Tuning a minibinder for a BlaI/MecI/CopY family regulator

The target is a BlaI/MecI/CopY family transcriptional regulator from a Bryobacteraceae bacterium. Its site spans helices, strands and loops, mixing lysines and arginines with threonines and hydrophobic side chains.

Target sequence: MRTFPLEIPPRLELECLKVLWRLESATVKQVQEFLNKDRRLAYTTIMTVLERLVRRGLVARRKQGRSFVYMPVVDRNALRRVAVSQLLEDFFDGSVSDLIRFLDFTEPGTRLSQPAQRRETEATSSFVETIEPGRLEPELL

The starting binder has 65 residues in a three-helix design: QNEKVEQLKKEFKEKKKYLDSIEDNMTEENHEEFDKVDDQAYEIHQELLDYYEDNPEELKDFILQ

The predicted pose of the binder on its target:
Amino acid sequence: MRTFPLEIPPRLELECLKVLWRLESATVKQVQEFLNKDRRLAYTTIMTVLERLVRRGLVARRKQGRSFVYMPVVDRNALRRVAVSQLLEDFFDGSVSDLIRFLDFTEPGTRLSQPAQRRETEATSSFVETIEPGRLEPELL
Amino acid sequence: QNEKVEQLKKEFKEKKKYLDSIEDNMTEENHEEFDKVDDQAYEIHQELLDYYEDNPEELKDFILQ
């Protein structure tokens, strides 16, 4: 008997789920207010999206006073594993080592690490040989 | 069943339809009306939750229609 595989939800549903992971639990209004810092989504839109997440089994809800409080049920790492598995299959022939090599051998500006690591790697290794020889961080003389 | 509840459901659907119709086409002229209607939909939803306090699953099906 086949189980239903975990799937990455559509964009707005994923955005609401990410808000729930950040807030741990939230009402529809709280999710709306968080997302509406720089856009305008209706209360009814957010409500419908959160109820779809409940129907998918990714989010649970509990009545608290007059409102429902929503909380994530799906483990974030479970979704990460699905996303990475699809990435590996689609672009790296299932090879974890090829993915790791790609991430470590980042082109300038493509490093997934924070800008500090990008600054460290990008600025020094490719283009400046005299200022950089011994150009460890301390060599930035 | 309850005539008040059925009226609230009707109003909620009408407001949701309106909000859906302008959400992708927001203008400066309808910005204030959008906020007002959205607040009204929120309040109607709270009233419906009170009526369905002991049986909220019935409201879930209505919302997802």

All structures and binding effects described here come from computer prediction, not from experiments. Each step mutates the parent sequence, meaning the best design so far, and only predicted improvements are carried forward.

Step 1. Does p.Lys60Trp do anything to binding? Result: yes, it is predicted to weaken it. Lys60, in the binder's third helix, only grazes target Glu51 and Arg61. With tryptophan there, the binder cannot be placed reliably. A bulky ring may suit these charged surroundings poorly.

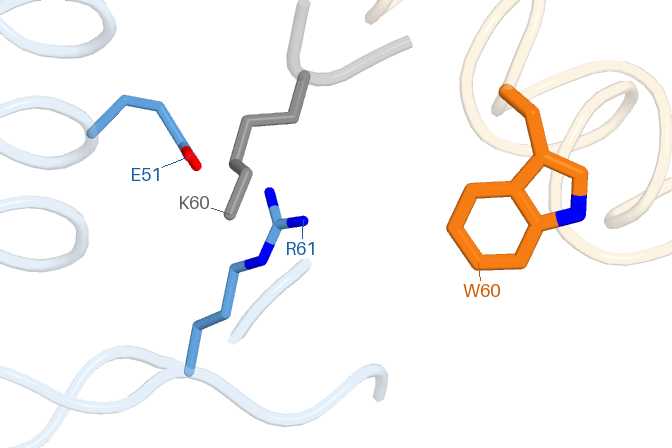
The p.Lys60Trp variant is laid onto the parent's pose, with the old side chain gray, the new one orange, and target Glu51 and Arg61 blue. Each close-up shows one of several predicted models, with close polar atoms joined by dashes; the text counts only contacts that most of the models share.

Step 2. Is the version with p.Leu49Asn, p.Asp50Glu and p.Asn55Ser a better binder than the parent sequence? Result: yes, it is predicted to be better, and all three mutations stay. In the binder's second helix, position 49 trades contacts with target Lys63 and Phe68 for packing against target Arg66 and a hydrogen bond to its backbone. The longer Glu50 keeps the binder's salt bridge to that arginine and adds packing. Binder position 55 has no lasting contact either way. A closer fit around the arginine may explain the shared gain.

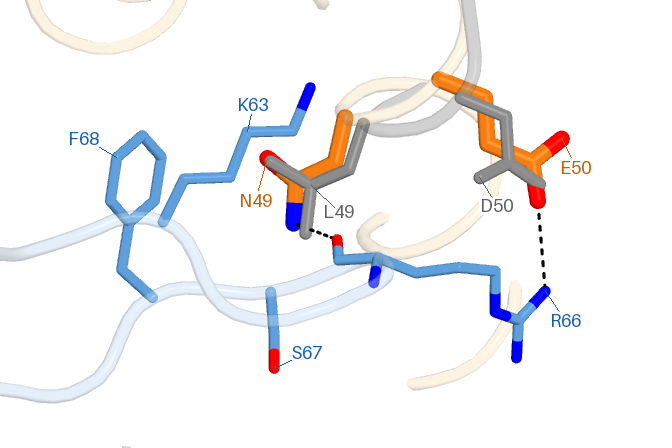
Mutations p.Leu49Asn and p.Asp50Glu appear with target Lys63, Arg66, Ser67 and Phe68.

Step 3. Does the variant with p.Asp20Asn, p.Glu23Lys and p.Tyr42Glu lose or gain affinity? Result: it loses a great deal of predicted affinity. In the parent sequence, Glu23 hydrogen-bonds to target Thr45 and the Ala42 backbone, Tyr42 rests against target Lys29 and Tyr43, and Asp20 hardly reaches the target. No dependable complex emerges, perhaps because reversing a charge and removing a ring disturb two footholds at once.

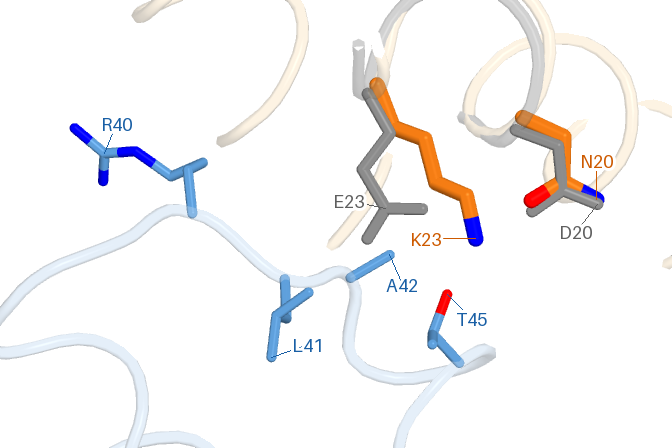
Mutations p.Glu23Lys and p.Asp20Asn are overlaid on the parent's pose near target Arg40, Leu41, Ala42 and Thr45.

Step 4. What is the call on p.Lys16Tyr, p.Tyr42Trp and p.Glu57Gln: keep, cut or indifferent? Result: cut; modelled binding worsens sharply. Beforehand, binder Lys16 touches target Thr44, binder Tyr42 meets target Lys29 and Tyr43, and binder Glu57 pairs with target Arg61. Bulkier rings or the lost charge could be responsible, but the variant's placement is too uncertain to tell.

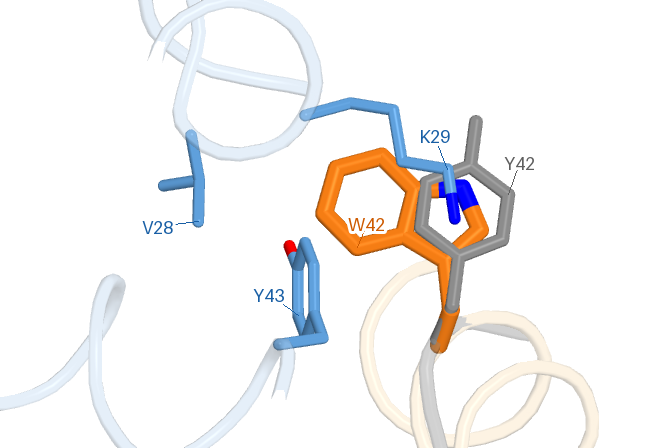
Mutation p.Tyr42Trp is overlaid on the parent's pose near target Val28, Lys29 and Tyr43.

Step 5. What happens to binding when the binder carries p.Leu64Val? Result: predicted binding deteriorates. Both side chains lie against target Glu51 and Arg55 from the end of the third helix, so the contacts offer no clear explanation. The shorter valine may fill the space less well, and it generally favors helices less.

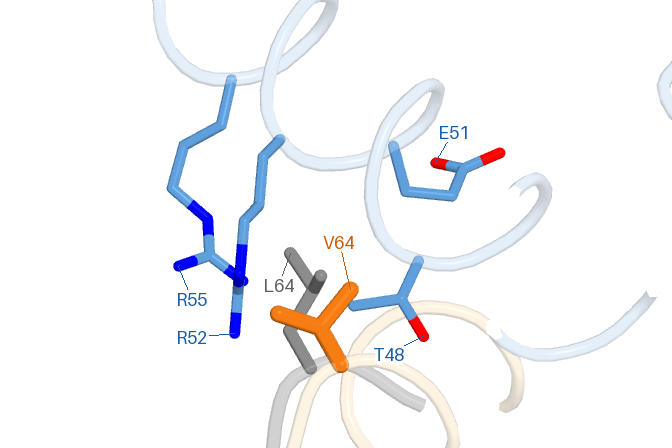
Mutation p.Leu64Val appears with target Thr48, Glu51, Arg52 and Arg55.

Step 6. Do p.Asp38Ile and p.Ile63Glu affect binding at all? Result: yes, they are predicted to weaken it greatly. Binder Asp38 hydrogen-bonds to target Gln32 and the Tyr43 backbone, which an isoleucine side chain cannot do. Binder Ile63 leans on target Met47, a greasy neighbor for glutamate. Either mismatch could explain why no reliable binding arrangement emerges.

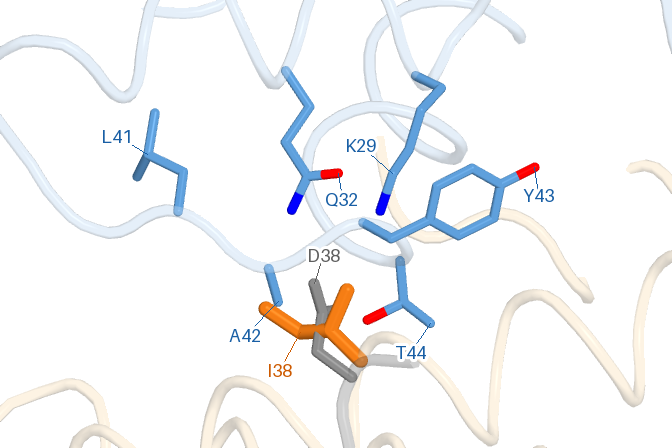
Mutation p.Asp38Ile is overlaid on the parent's pose near target Gln32, Ala42 and Tyr43.

Step 7. Does p.Met26Ile make a better binder than the parent sequence? Result: yes, it is computed to be better, and it is kept. This binder loop residue sits against target Arg40 before and after. The less flexible isoleucine may steady the loop. Elsewhere, a close approach between two positive charges, binder Lys60 and target Arg61, disappears.

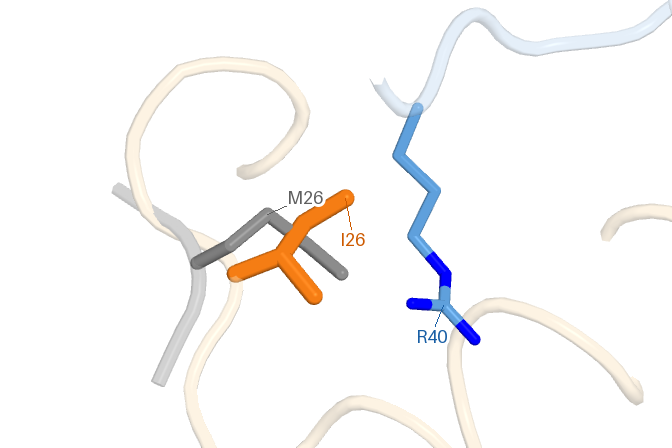
Mutation p.Met26Ile appears beside target Arg40.

Step 8. Is affinity lost or gained with p.Phe12Tyr and p.Glu47Tyr? Result: predicted affinity falls steeply. Phe12, in the binder's first helix, nestles against target Thr44 and Met47, while binder Glu47 brushes target Arg66. The variant has no trustworthy pose. Adding a hydroxyl at a hydrophobic contact and removing an acid near arginine are both plausible costs.

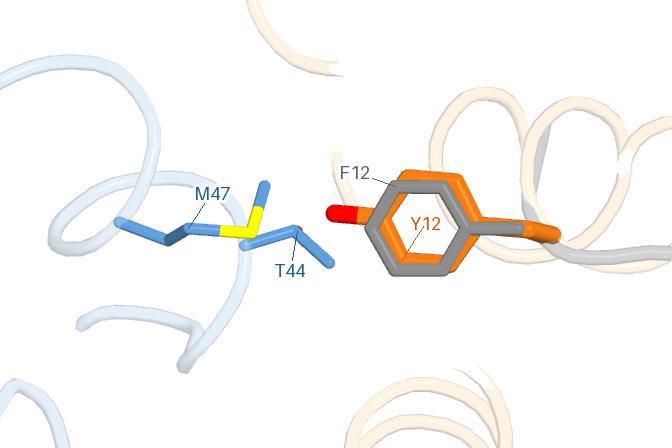
Mutation p.Phe12Tyr is overlaid on the parent's pose near target Thr44 and Met47.

Step 9. Keep, cut or indifferent for p.Phe12Tyr with p.Leu19Trp? Result: cut; computed binding worsens. Binder Tyr12 leaves target Thr44 and Met47 for Tyr43, while binder Trp19 retains the contact with target Ala42. The binder gains contacts with target Arg40 and Lys29 but loses hydrogen bonds to target Thr45 and Tyr43. This suggests an unfavorable shift in fit, though neither mutation is tested alone.

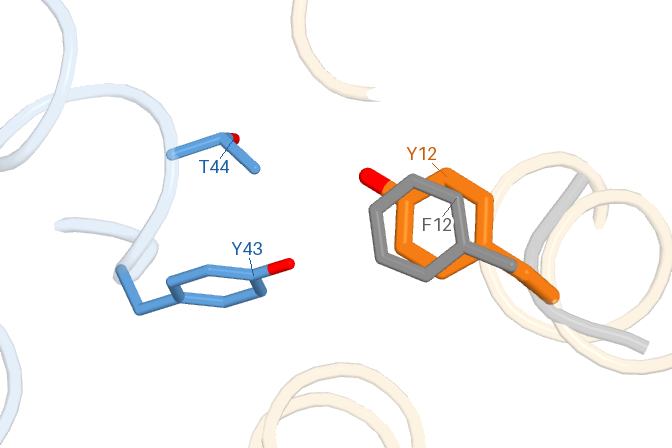
Mutation p.Phe12Tyr appears near target Tyr43 and Thr44, with the old binder laid onto the new pose.

Step 10. How does binding respond to p.Glu47Asp? Result: it is expected to improve, and the mutation joins the parent sequence. Glutamate at this second-helix position only skims target Arg66, whereas aspartate forms a salt bridge. The shorter side chain apparently positions the same charge better, even though binder Pro56 loses touch with target Phe68.

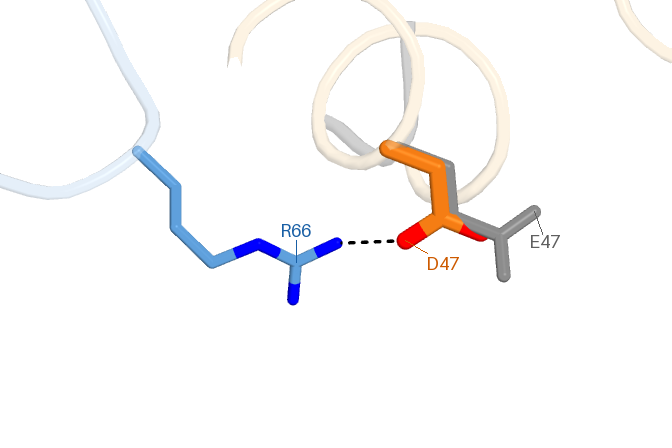
Mutation p.Glu47Asp appears beside target Arg66.

Step 11. Does p.Glu23Gln do anything to binding? Result: not really, it is predicted to be neutral. Glutamine in this binder loop preserves the hydrogen bonds to target Thr45 and the Ala42 backbone, along with packing against target Leu41. Hydrogen bonding seems to matter more here than negative charge.

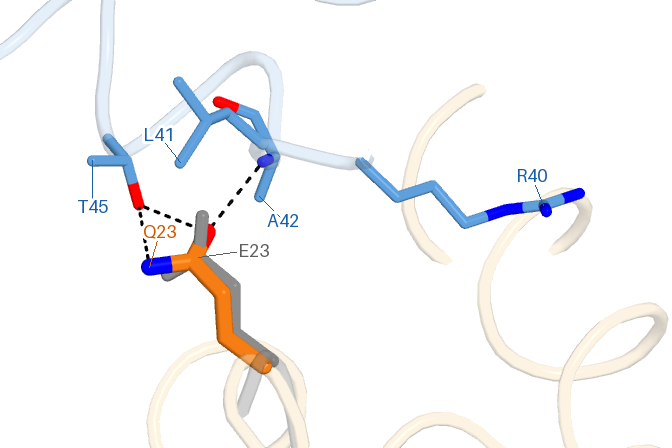
Mutation p.Glu23Gln appears with target Arg40, Leu41, Ala42 and Thr45.

Step 12. Is the version with p.His31Glu and p.Lys60Gln a better binder? Result: yes, the prediction favors it, and both mutations carry forward. Binder Glu31 turns a marginal contact with target Arg40 into a salt bridge. Binder Gln60 hydrogen-bonds to target Glu51 and Arg55, where lysine simply rests against the glutamate. An amide can both donate and accept hydrogen bonds, which suits that mixed pair. Binder Asp61 also gains a salt bridge to target Arg55. Either mutation, or both, may drive the gain.

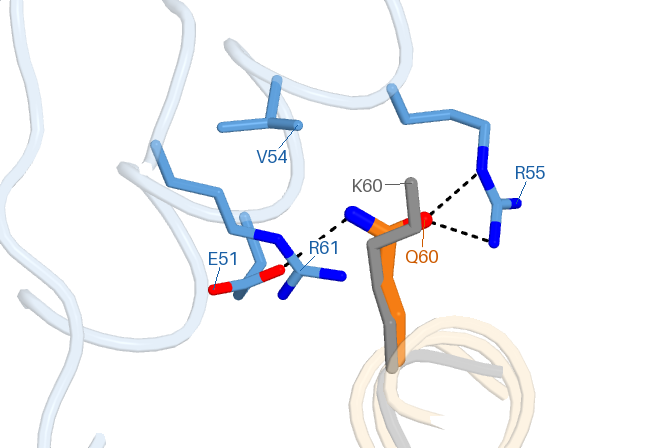
Mutation p.Lys60Gln appears with target Glu51, Val54, Arg55 and Arg61.

Step 13. Does the variant with p.Phe34Tyr and p.Tyr51Glu lose or gain affinity? Result: neither, according to the prediction. In the binder's second helix, Tyr34 adds hydrogen bonds to the target backbone at Arg40 and Ala42 but gives up packing against that arginine, possibly an even trade. Binder position 51 makes no persistent contact in either form.

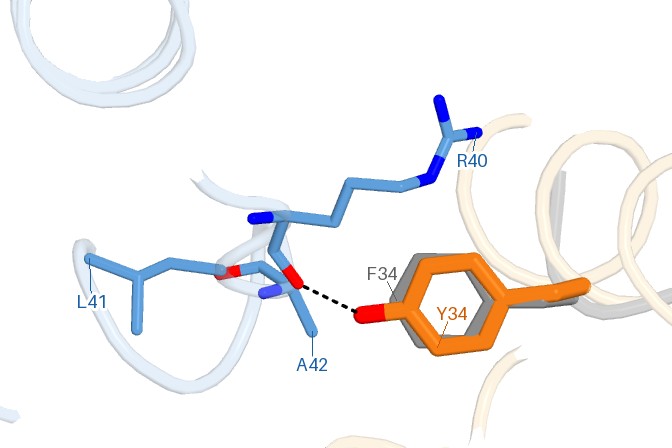
Mutation p.Phe34Tyr appears with target Arg40, Leu41 and Ala42.

Step 14. What is the call on p.Asp20Gln, p.Asn49Trp and p.Leu64Gln? Result: cut; predicted binding worsens. Binder Trp49 keeps the backbone hydrogen bond and spreads across target Arg66, Ser67 and Phe68. However, binder Gln64 loses leucine's contacts with target Arg52 and Arg55, and binder Gln20 finds no regular partner. The salt bridge from binder Glu43 to target Arg66 also goes. Such losses may outweigh the new packing.

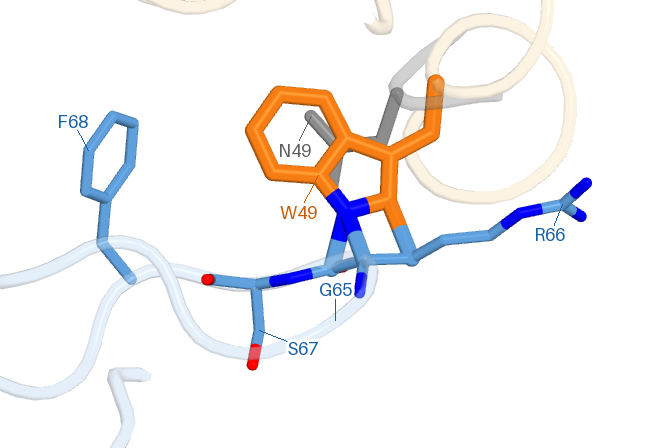
Mutation p.Asn49Trp appears near target Arg66, Ser67 and Phe68, with the old binder laid onto the new pose.

Step 15. What happens when the binder carries p.Lys16Arg? Result: modelled binding stays about level. Arginine keeps this first-helix position's charge and its contact with target Thr44, adding a hydrogen bond to target Thr48. That bond may earn little because it replaces bonds to water.

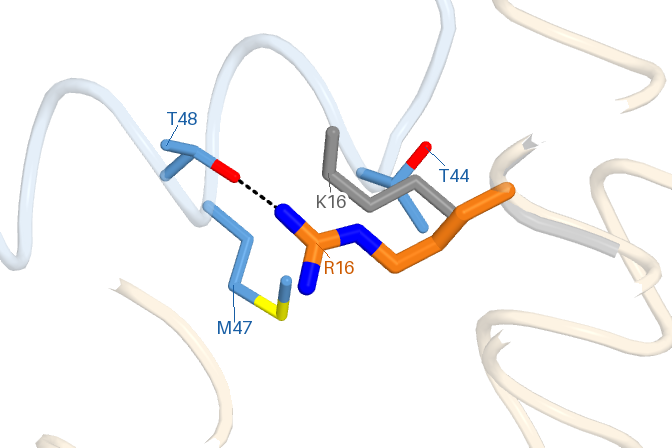
Mutation p.Lys16Arg appears with target Thr44, Met47 and Thr48.

Step 16. Do p.Leu19Tyr, p.Glu50Arg and p.Gln60Leu change binding? Result: yes, they are predicted to weaken it severely. Binder Tyr19 adds contact with target Thr44, but binder Arg50 loses the salt bridge to target Arg66 and may repel it. Binder Leu60 still touches target Glu51 and Arg55, without the hydrogen bonds. The lost polar interactions are likely contributors, though their effects cannot be separated.

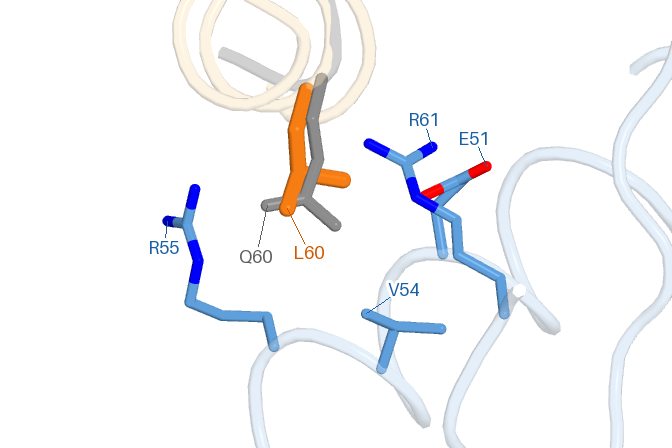
Mutation p.Gln60Leu appears with target Glu51, Val54, Arg55 and Arg61.

Step 17. Do p.Ile22Val, p.Phe34Tyr and p.Gln60Met make a better binder than the parent sequence? Result: no, the two are predicted to be on par. Binder position 22 still has no stable contact, and binder Tyr34 repeats its earlier trade. Binder Met60 gives up hydrogen bonds but extends its packing to target Val54, which may compensate.

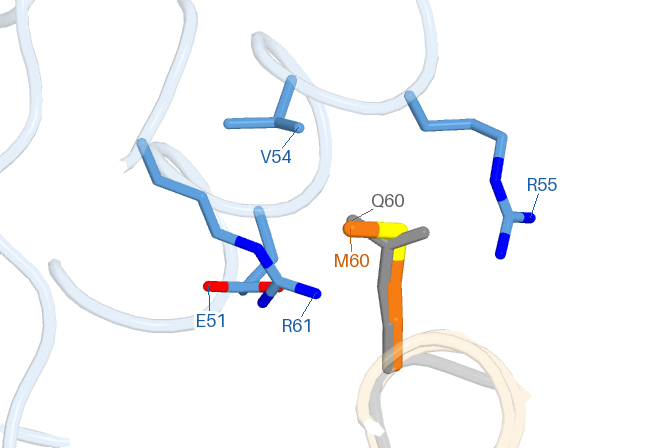
Mutation p.Gln60Met appears with target Glu51, Val54, Arg55 and Arg61.

The best design comes from step 12 and carries p.Met26Ile, p.His31Glu, p.Glu47Asp, p.Leu49Asn, p.Asp50Glu, p.Asn55Ser and p.Lys60Gln. It is predicted to bind far better than the starting design, with a confidently modelled interface.

Final sequence: QNEKVEQLKKEFKEKKKYLDSIEDNITEENEEEFDKVDDQAYEIHQDLNEYYEDSPEELQDFILQ

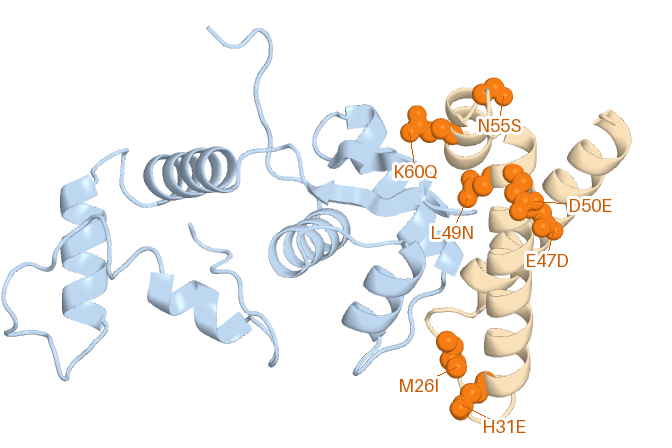
The final complex shows the target in pale blue, the binder in pale orange, and side chains that differ from the start as orange spheres.

What does this target want? The predictions favor acids facing its positive residues: binder Glu31 and Asp35 at target Arg40, binder Asp39 at target Lys29, binder Glu43, Asp47 and Glu50 at target Arg66, and binder Asp61 at target Arg55. They also favor hydrogen-bonding side chains on the binder, with Glu or Gln at 23, Asp38, His45, Gln46, Asn49 and Gln60, although methionine at 60 appears tolerable. Binder Phe12, Leu19, Ile26, Phe34, Tyr42, Ile63 and Leu64 supply the packing.

The predictions argue directly against Trp60 and Val64 in the binder. Less certainly, because the evidence comes from combined mutations, they discourage tyrosine at 12, charge reversal at 23 or 50, and the tested replacements of Asp38, Tyr42 and Ile63.